The target is a bacterial Fe/B12 periplasmic-binding domain-containing protein.

Target sequence: MNYLKGPQRIVCLTEETTELLYKFGKQDRIVGISSFTVRPNLAKKEKPIISTFVNAKIDKILALKPDLVIGFSDVQSSIAKELIKNGLNVWISNQRSVNEIKSFIYQLGSLVNAKKKC

Starting minibinder sequence: SGEDLDLVWYWAFYSAKQMVFGPPELYPEHFKRLDEKVGEWSDPHVQRAFREQISLVRELIKEIEEKGIKENDEKPKALFRFKLKVNKVKDEN

This is the structural model for those sequences.
């Protein structure tokens, strides 16, 4: 991984992560998305669908060779466990407040070396 | 602003996920916290949008309770219907 640019091959298990990466202009780093993705509409046309919110196609995710998989809370913990067992880097966030959501947005932007997009 | 409306959407959706997969005994506490957080927004337009999303969360919880949705395989379907409603309301604003 180029530590100046961050992860280059991201699987988004949450629809919010997909939307944010598009807003940052880093959609080229997305290699897989959830079927729950609504925004942007283009994402489902451009990116392979590899999961619902609680179920994931583990073999399909592994074949994409992601350098990061991003998910949410204990709801996706079983998915996270299987991905970690297969040697993938997994970021499970657990935002429970507006401030924690803001913090996650800034953390994600920093991780992908995004210019400010607000 | 558009960023603040996105945060309202994310907050409502994350709160809904936490409630749906969490214990029902905590629903009153969750709604109390949602109502209290409206004041963190200074823009009245954003506050109104946040209250609208909280109302949609109440509808979701009512649906789950009335239909007796207790199994984790049916909860994702209810959440998806909720997400479609949130996006429709957001598109109309």
């Amino acid at each position: 991984m180029n530590y100046l640019k961050g992860p280059q091959r991201i699987v988004c298990l949450t629809e919010e992560t997909t939307e944010l990466l598009y807003k940052f202009g880093k959609q080229d780093r997305i290699v897989g998305i959830s079927s729950f993705t609504v925004r942007p509409n283009l994402a489902k046309k451009e990116k392979p669908i590899i999961s619902t919110f609680v179920n994931a196609k583990i073999d399909k995710i592994l074949a994409l060779k992601p350098d990061l998989v991003i998910g949410f809370s204990d709801v996706q913990s079983s998915i996270a466990k299987e991905l970690i067992k297969n040697g993938l880097n997994v970021w499970i966030s657990n935002q429970r407040s507006v401030n924690e959501i803001k913090s996650f947005i800034y953390q994600l932007g920093s991780l992908v070396n995004a210019k400010k997009k607000c | 602003s558009g960023e603040d409306l996105d945060l309202v959407w994310y907050w409502a959706f994350y709160s809904a996920k936490q409630m749906v997969f969490g214990p029902p005994e905590l629903y009153p506490e969750h709604f109390k916290r949602l109502d209290e957080k409206v004041g963190e927004w200074s823009d009245p337009h954003v506050q109104r949008a946040f209250r609208e999303q909280i109302s949609l969360v109440r509808e979701l919880i009512k649906e789950i309770e009335e239909k007796g949705i207790k199994e984790n395989d049916e909860k994702p379907k209810a959440l998806f219907r909720f997400k479609l409603k949130v996006n429709k309301v957001k598109d109309e604003n």

All structures and binding effects described here are computed predictions, not experimental measurements.

The first candidate makes D6E and F13L in helix 1 of the starting binder, where D6 forms a salt bridge with target K23 near the like-charged E19, and F13 rests against target E15 and E16. This binder is predicted to roughly match its parent, the best design so far. E6 adds a salt bridge to target R39 but stays near E19, while L13 touches only E15. Small gains and losses may cancel, and neither mutation is kept.

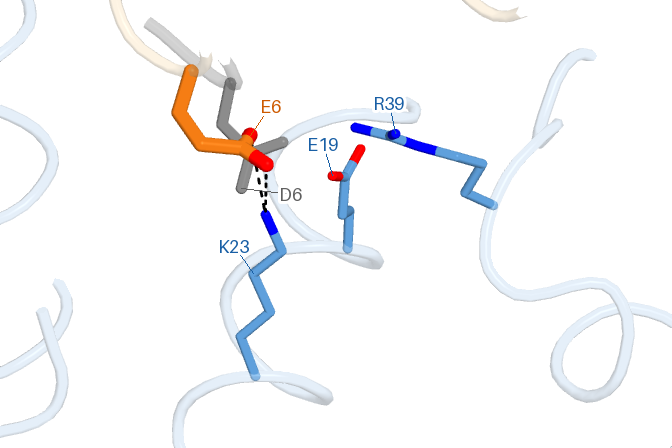
D6E beside target E19, K23 and R39, with the old side chain gray, the new one orange and target residues blue. Throughout, dashed lines are the polar contacts of just the one model drawn; the text counts only contacts that most of the models share.

D6N and L7E alter the same aspartate and the leucine that lies against target K102. The change hurts predicted binding and is dropped. No reliable bound arrangement emerges, so the cause is uncertain, though losing a salt bridge and a nonpolar contact together could be costly.

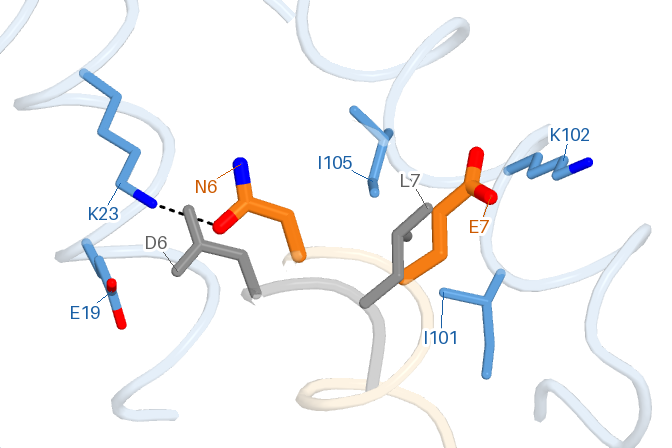
D6N and L7E with target E19, K23, I101, K102 and I105.

L7Y replaces that leucine again, now with K83F in helix 4, where the lysine pairs with target E15 and touches V38. The likely result is a loss in affinity, and the parent stays. The complex cannot be modelled with confidence; ring bulk or the lost charge might be responsible.

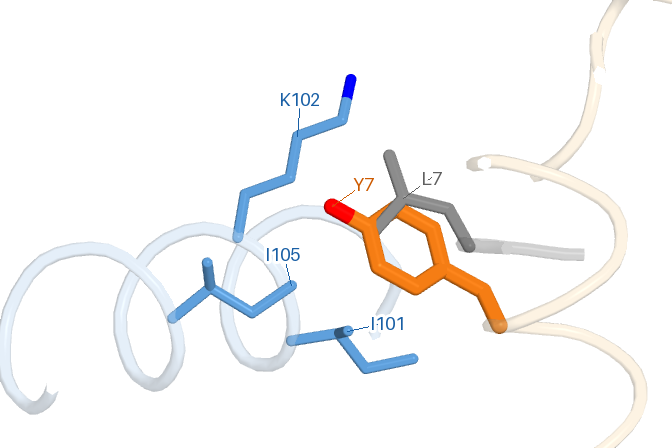
L7Y near target I101, K102 and I105.

F13R puts a positive charge in place of the ring lying on target E15 and E16. After this mutation, the binder is expected to bind much as before, so the parent is unchanged. R13 forms salt bridges with target E15, E16 and E19, but the cost of stripping water from these charges may offset their attraction.

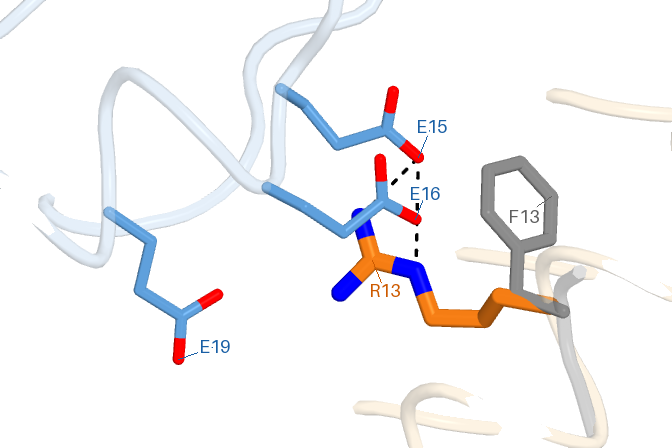
F13R with target E15, E16 and E19.

Y14N shortens a helix 1 side chain that contacts target E16, F72, Q95 and I101. The candidate is predicted to be about level with the parent and is not retained. N14 reaches only target F72, which suggests that the tyrosine's broader contact adds little in this background.

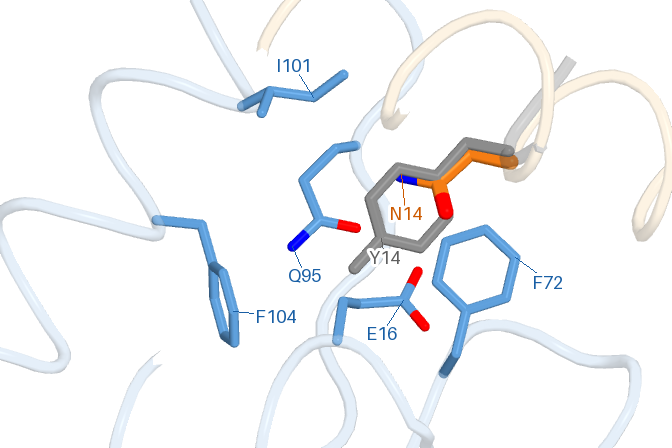
Y14N among target E16, F72, Q95, I101 and F104.

F13Y adds a hydroxyl to the ring beside target E15 and E16. The change is neutral for computed binding and is left out. Y13 preserves the packing and adds a hydrogen bond to target E15. With leucine, arginine and tyrosine all accommodated, the position appears permissive.

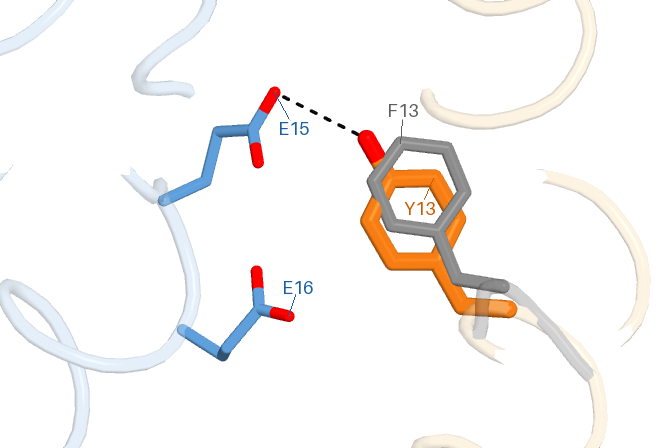
F13Y next to target E15 and E16.

F21I replaces the helix 1 ring that meets the hydrophobic target residues F53, V54 and V75. The prediction points to a loss in affinity, and F21 stays. There is no dependable model of the new contacts, but a shorter, branched side chain may be unable to cover this patch as a flat ring does.

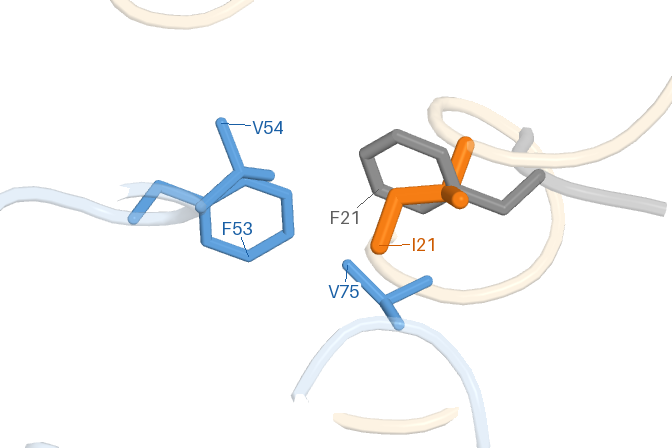
F21I with target F53, V54 and V75.

P76Y exchanges a helix 4 proline that sits against target loop residues F36 and V54. Afterward, the binder is predicted to hold about as tightly, and the parent stands. Y76 touches target F36 and F53, apparently trading one nonpolar contact for another of similar value.

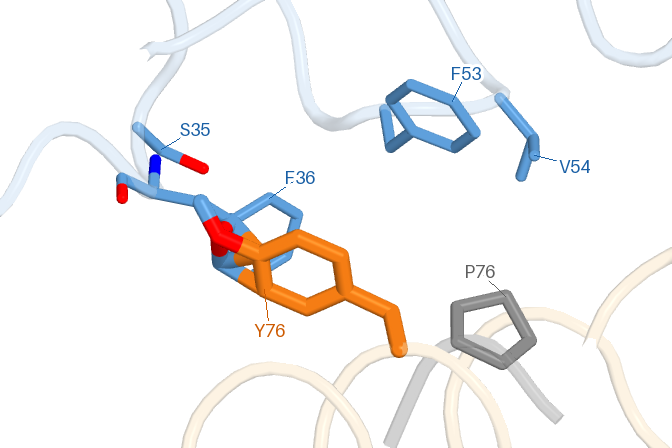
P76Y near target S35, F36, F53 and V54.

P76E places an acid at the same proline, next to target F36 and V54. This binder is predicted to outbind the parent by a wide margin and becomes the new parent. E76 still touches V54 and forms hydrogen bonds with target T52 and the backbone of F53 and V54. A carboxylate is well suited to accepting bonds from a loop's exposed amide groups, which probably explains why it fits beside such hydrophobic residues.

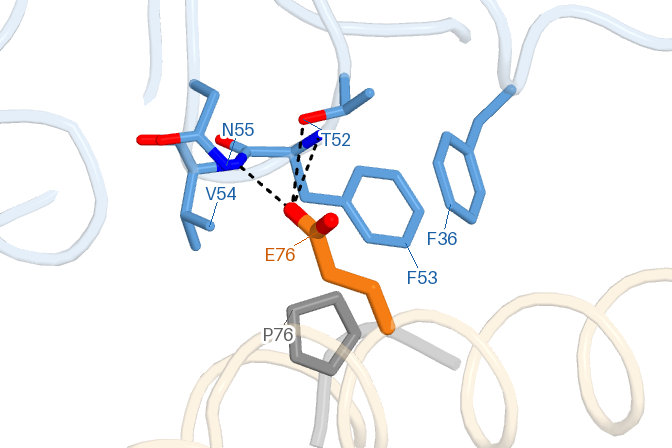
P76E with target F36, T52, F53, V54 and N55.

W11Y and F13R come together in helix 1. In the parent, W11 lies across target R96, S97, V98 and I101, and F13 touches target E16. The change helps predicted binding, and both mutations are carried forward. Y11 keeps all those partners except R96, while R13 again pairs with target E15, E16 and E19. Binder K83 also gains a salt bridge to E19. F13R alone was neutral on an earlier parent, but the gain here cannot be assigned to either mutation.

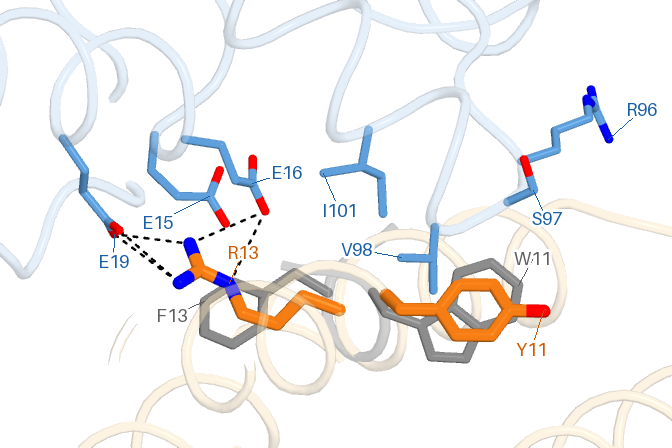
W11Y and F13R with target E15, E16, E19, R96, S97, V98 and I101.

Q18L replaces a helix 1 glutamine that touches target R96 and hydrogen-bonds to the backbone of Q95. A gain in affinity is expected, and the candidate becomes the parent. L18 gives up the hydrogen bond and settles against target F72 and R96. Covering the ring and the arginine's hydrocarbon stem is plausibly worth more than a polar bond that water can replace.

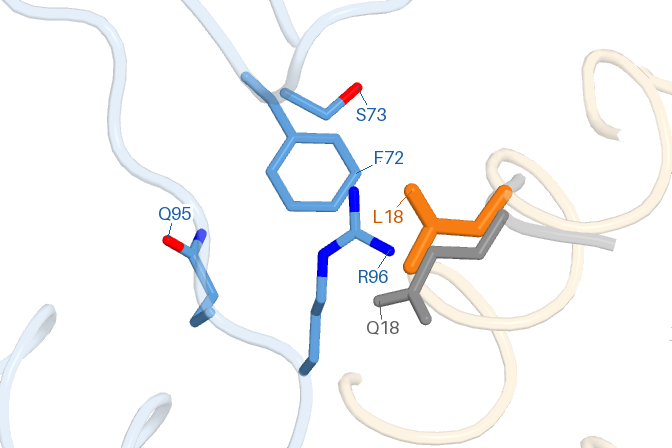
Q18L beside target F72, S73, Q95 and R96.

L18E charges the leucine contacting target F72 and R96, while D73T alters a helix 4 residue that only grazes target N55. After these mutations, the binder is predicted to bind far more loosely, and both are discarded. E18 forms a salt bridge with R96 but leaves F72, and T73 has no consistent partner. Lost nonpolar packing at position 18 would fit the Q18L result, although D73T may share the blame.

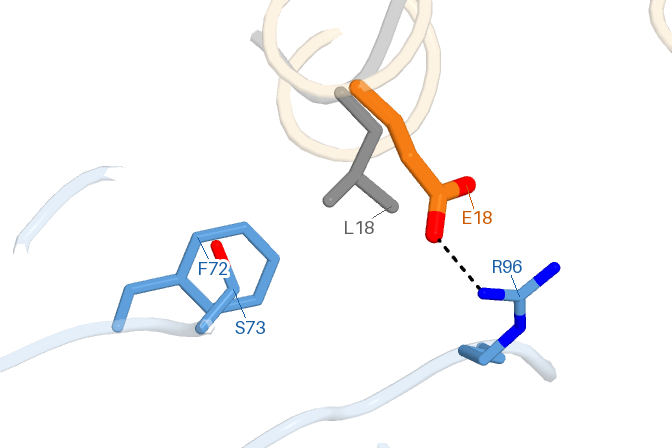
L18E near target F72, S73 and R96.

E76Y and L79Y put tyrosines on helix 4, replacing the glutamate bonded to the target's T52–V54 loop and a leucine resting on target F36. This candidate falls far short of the parent in predicted binding and is not kept. Y76 packs along the loop and still bonds to its backbone, but loses the hydrogen bond to T52; Y79 bonds to target E15. A neutral hydroxyl is probably a poor substitute for the carboxylate, though L79Y may also contribute.

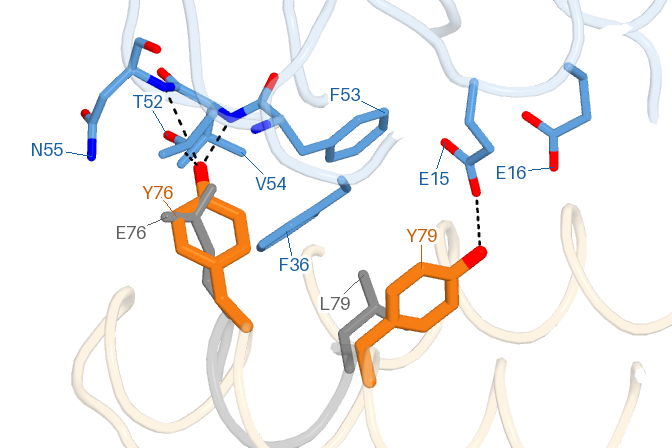
E76Y and L79Y with target E15, F36, T52, F53 and V54.

K90R modifies a helix 4 lysine lying against target R39. The change makes little difference to modelled binding, so K90 remains. R90 reaches target E19 for a salt bridge but sits close to the positive K23 and R39, and attraction and repulsion may balance.

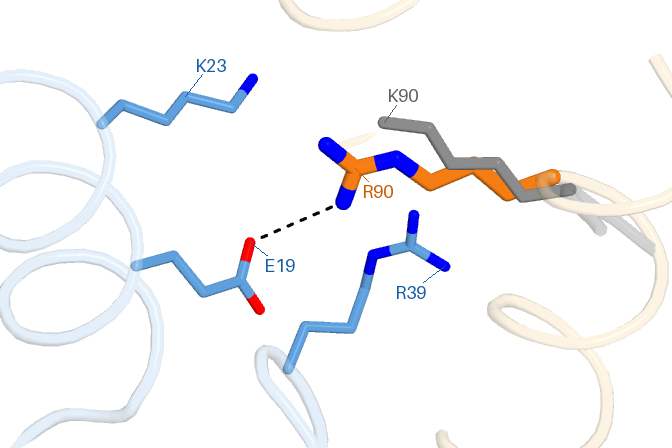
K90R among target E19, K23 and R39.

W9E and Y14H replace helix 1 aromatics. W9 leans on target R39, while Y14 contacts target E16, F72, Q95 and I101 and hydrogen-bonds to Q95. The computed outcome is a loss in affinity, and the parent is retained. H14 preserves the tyrosine's contacts. E9 pairs with R39, but binder D91 loses its salt bridge to that arginine and binder N87 its backbone hydrogen bond. Competition for R39 is a possible cause, although neither mutation is tested alone.

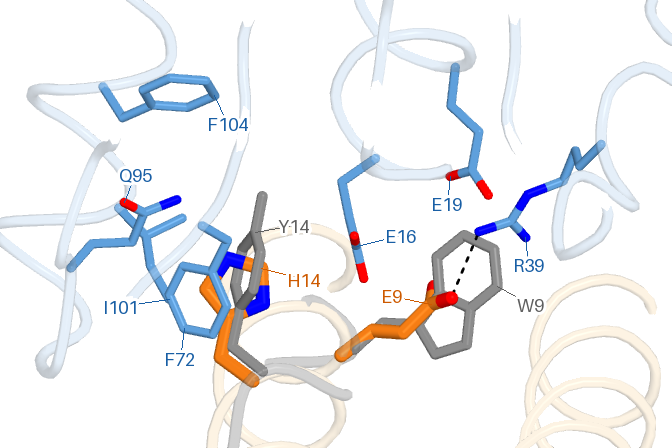
W9E and Y14H with target E16, R39, F72, Q95 and I101.

K37A trims a helix 2 lysine that has no lasting contact with the target. After this mutation, the binder is predicted to bind more tightly, and the change is kept. A37 makes no steady contact either. Elsewhere, binder Y11 gains packing with target R96 and binder F80 with target V38, while binder N87 and K90 lose some. These shifts offer no clear explanation for the gain.

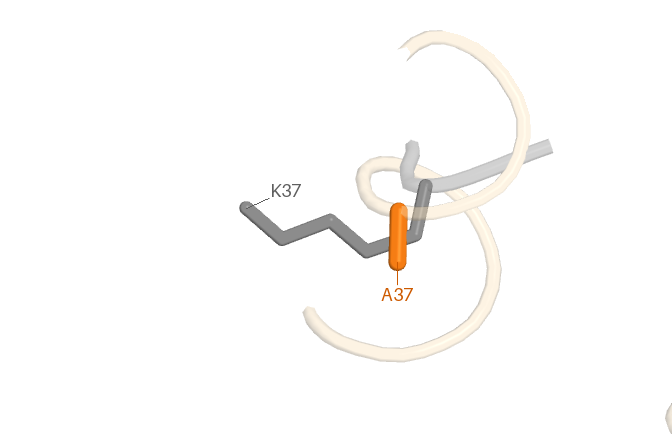
K37A, with no target residue close enough to be drawn.

The best design overall carries W11Y, F13R, Q18L, K37A and P76E. Its interface is modelled with confidence, and it is predicted to bind far better than the starting binder.

Final sequence: SGEDLDLVWYYARYSAKLMVFGPPELYPEHFKRLDEAVGEWSDPHVQRAFREQISLVRELIKEIEEKGIKENDEKEKALFRFKLKVNKVKDEN

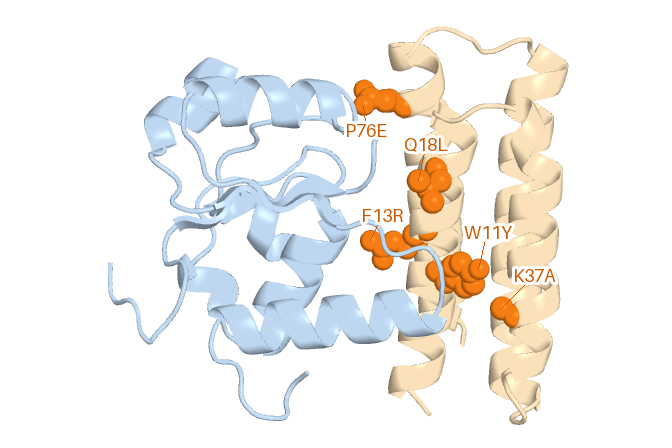
The whole final complex, with the target pale blue, the binder pale orange and the side chains that differ from the start as orange spheres.

The predictions favor a binder that combines nonpolar packing from helix 1 with well-placed polar groups on helix 4. The clearest preference is for glutamate at binder position 76, bonded to target T52 and the adjoining loop backbone. On helix 1, they favor phenylalanine at 21 against target F53, V54 and V75, and leucine at 18 against target F72 and R96. Tyrosine at 11 and arginine at 13 are favored as a pair, and alanine at 37 helps without steady contact.

In the final model, binder R13, K17 and K83 face the acidic target patch of E15, E16 and E19, while binder D6 and D91 pair with target K23 and R39, respectively. Extra salt bridges do not by themselves promise higher predicted affinity, and binder positions 13 and 14 tolerate some variation. The predictions argue against isoleucine at 21 and, on the less specific evidence of paired mutations, against giving up the carboxylate at 76, placing an acid at 9 or 18, replacing the leucine at 7, or removing the charges at 6 and 83.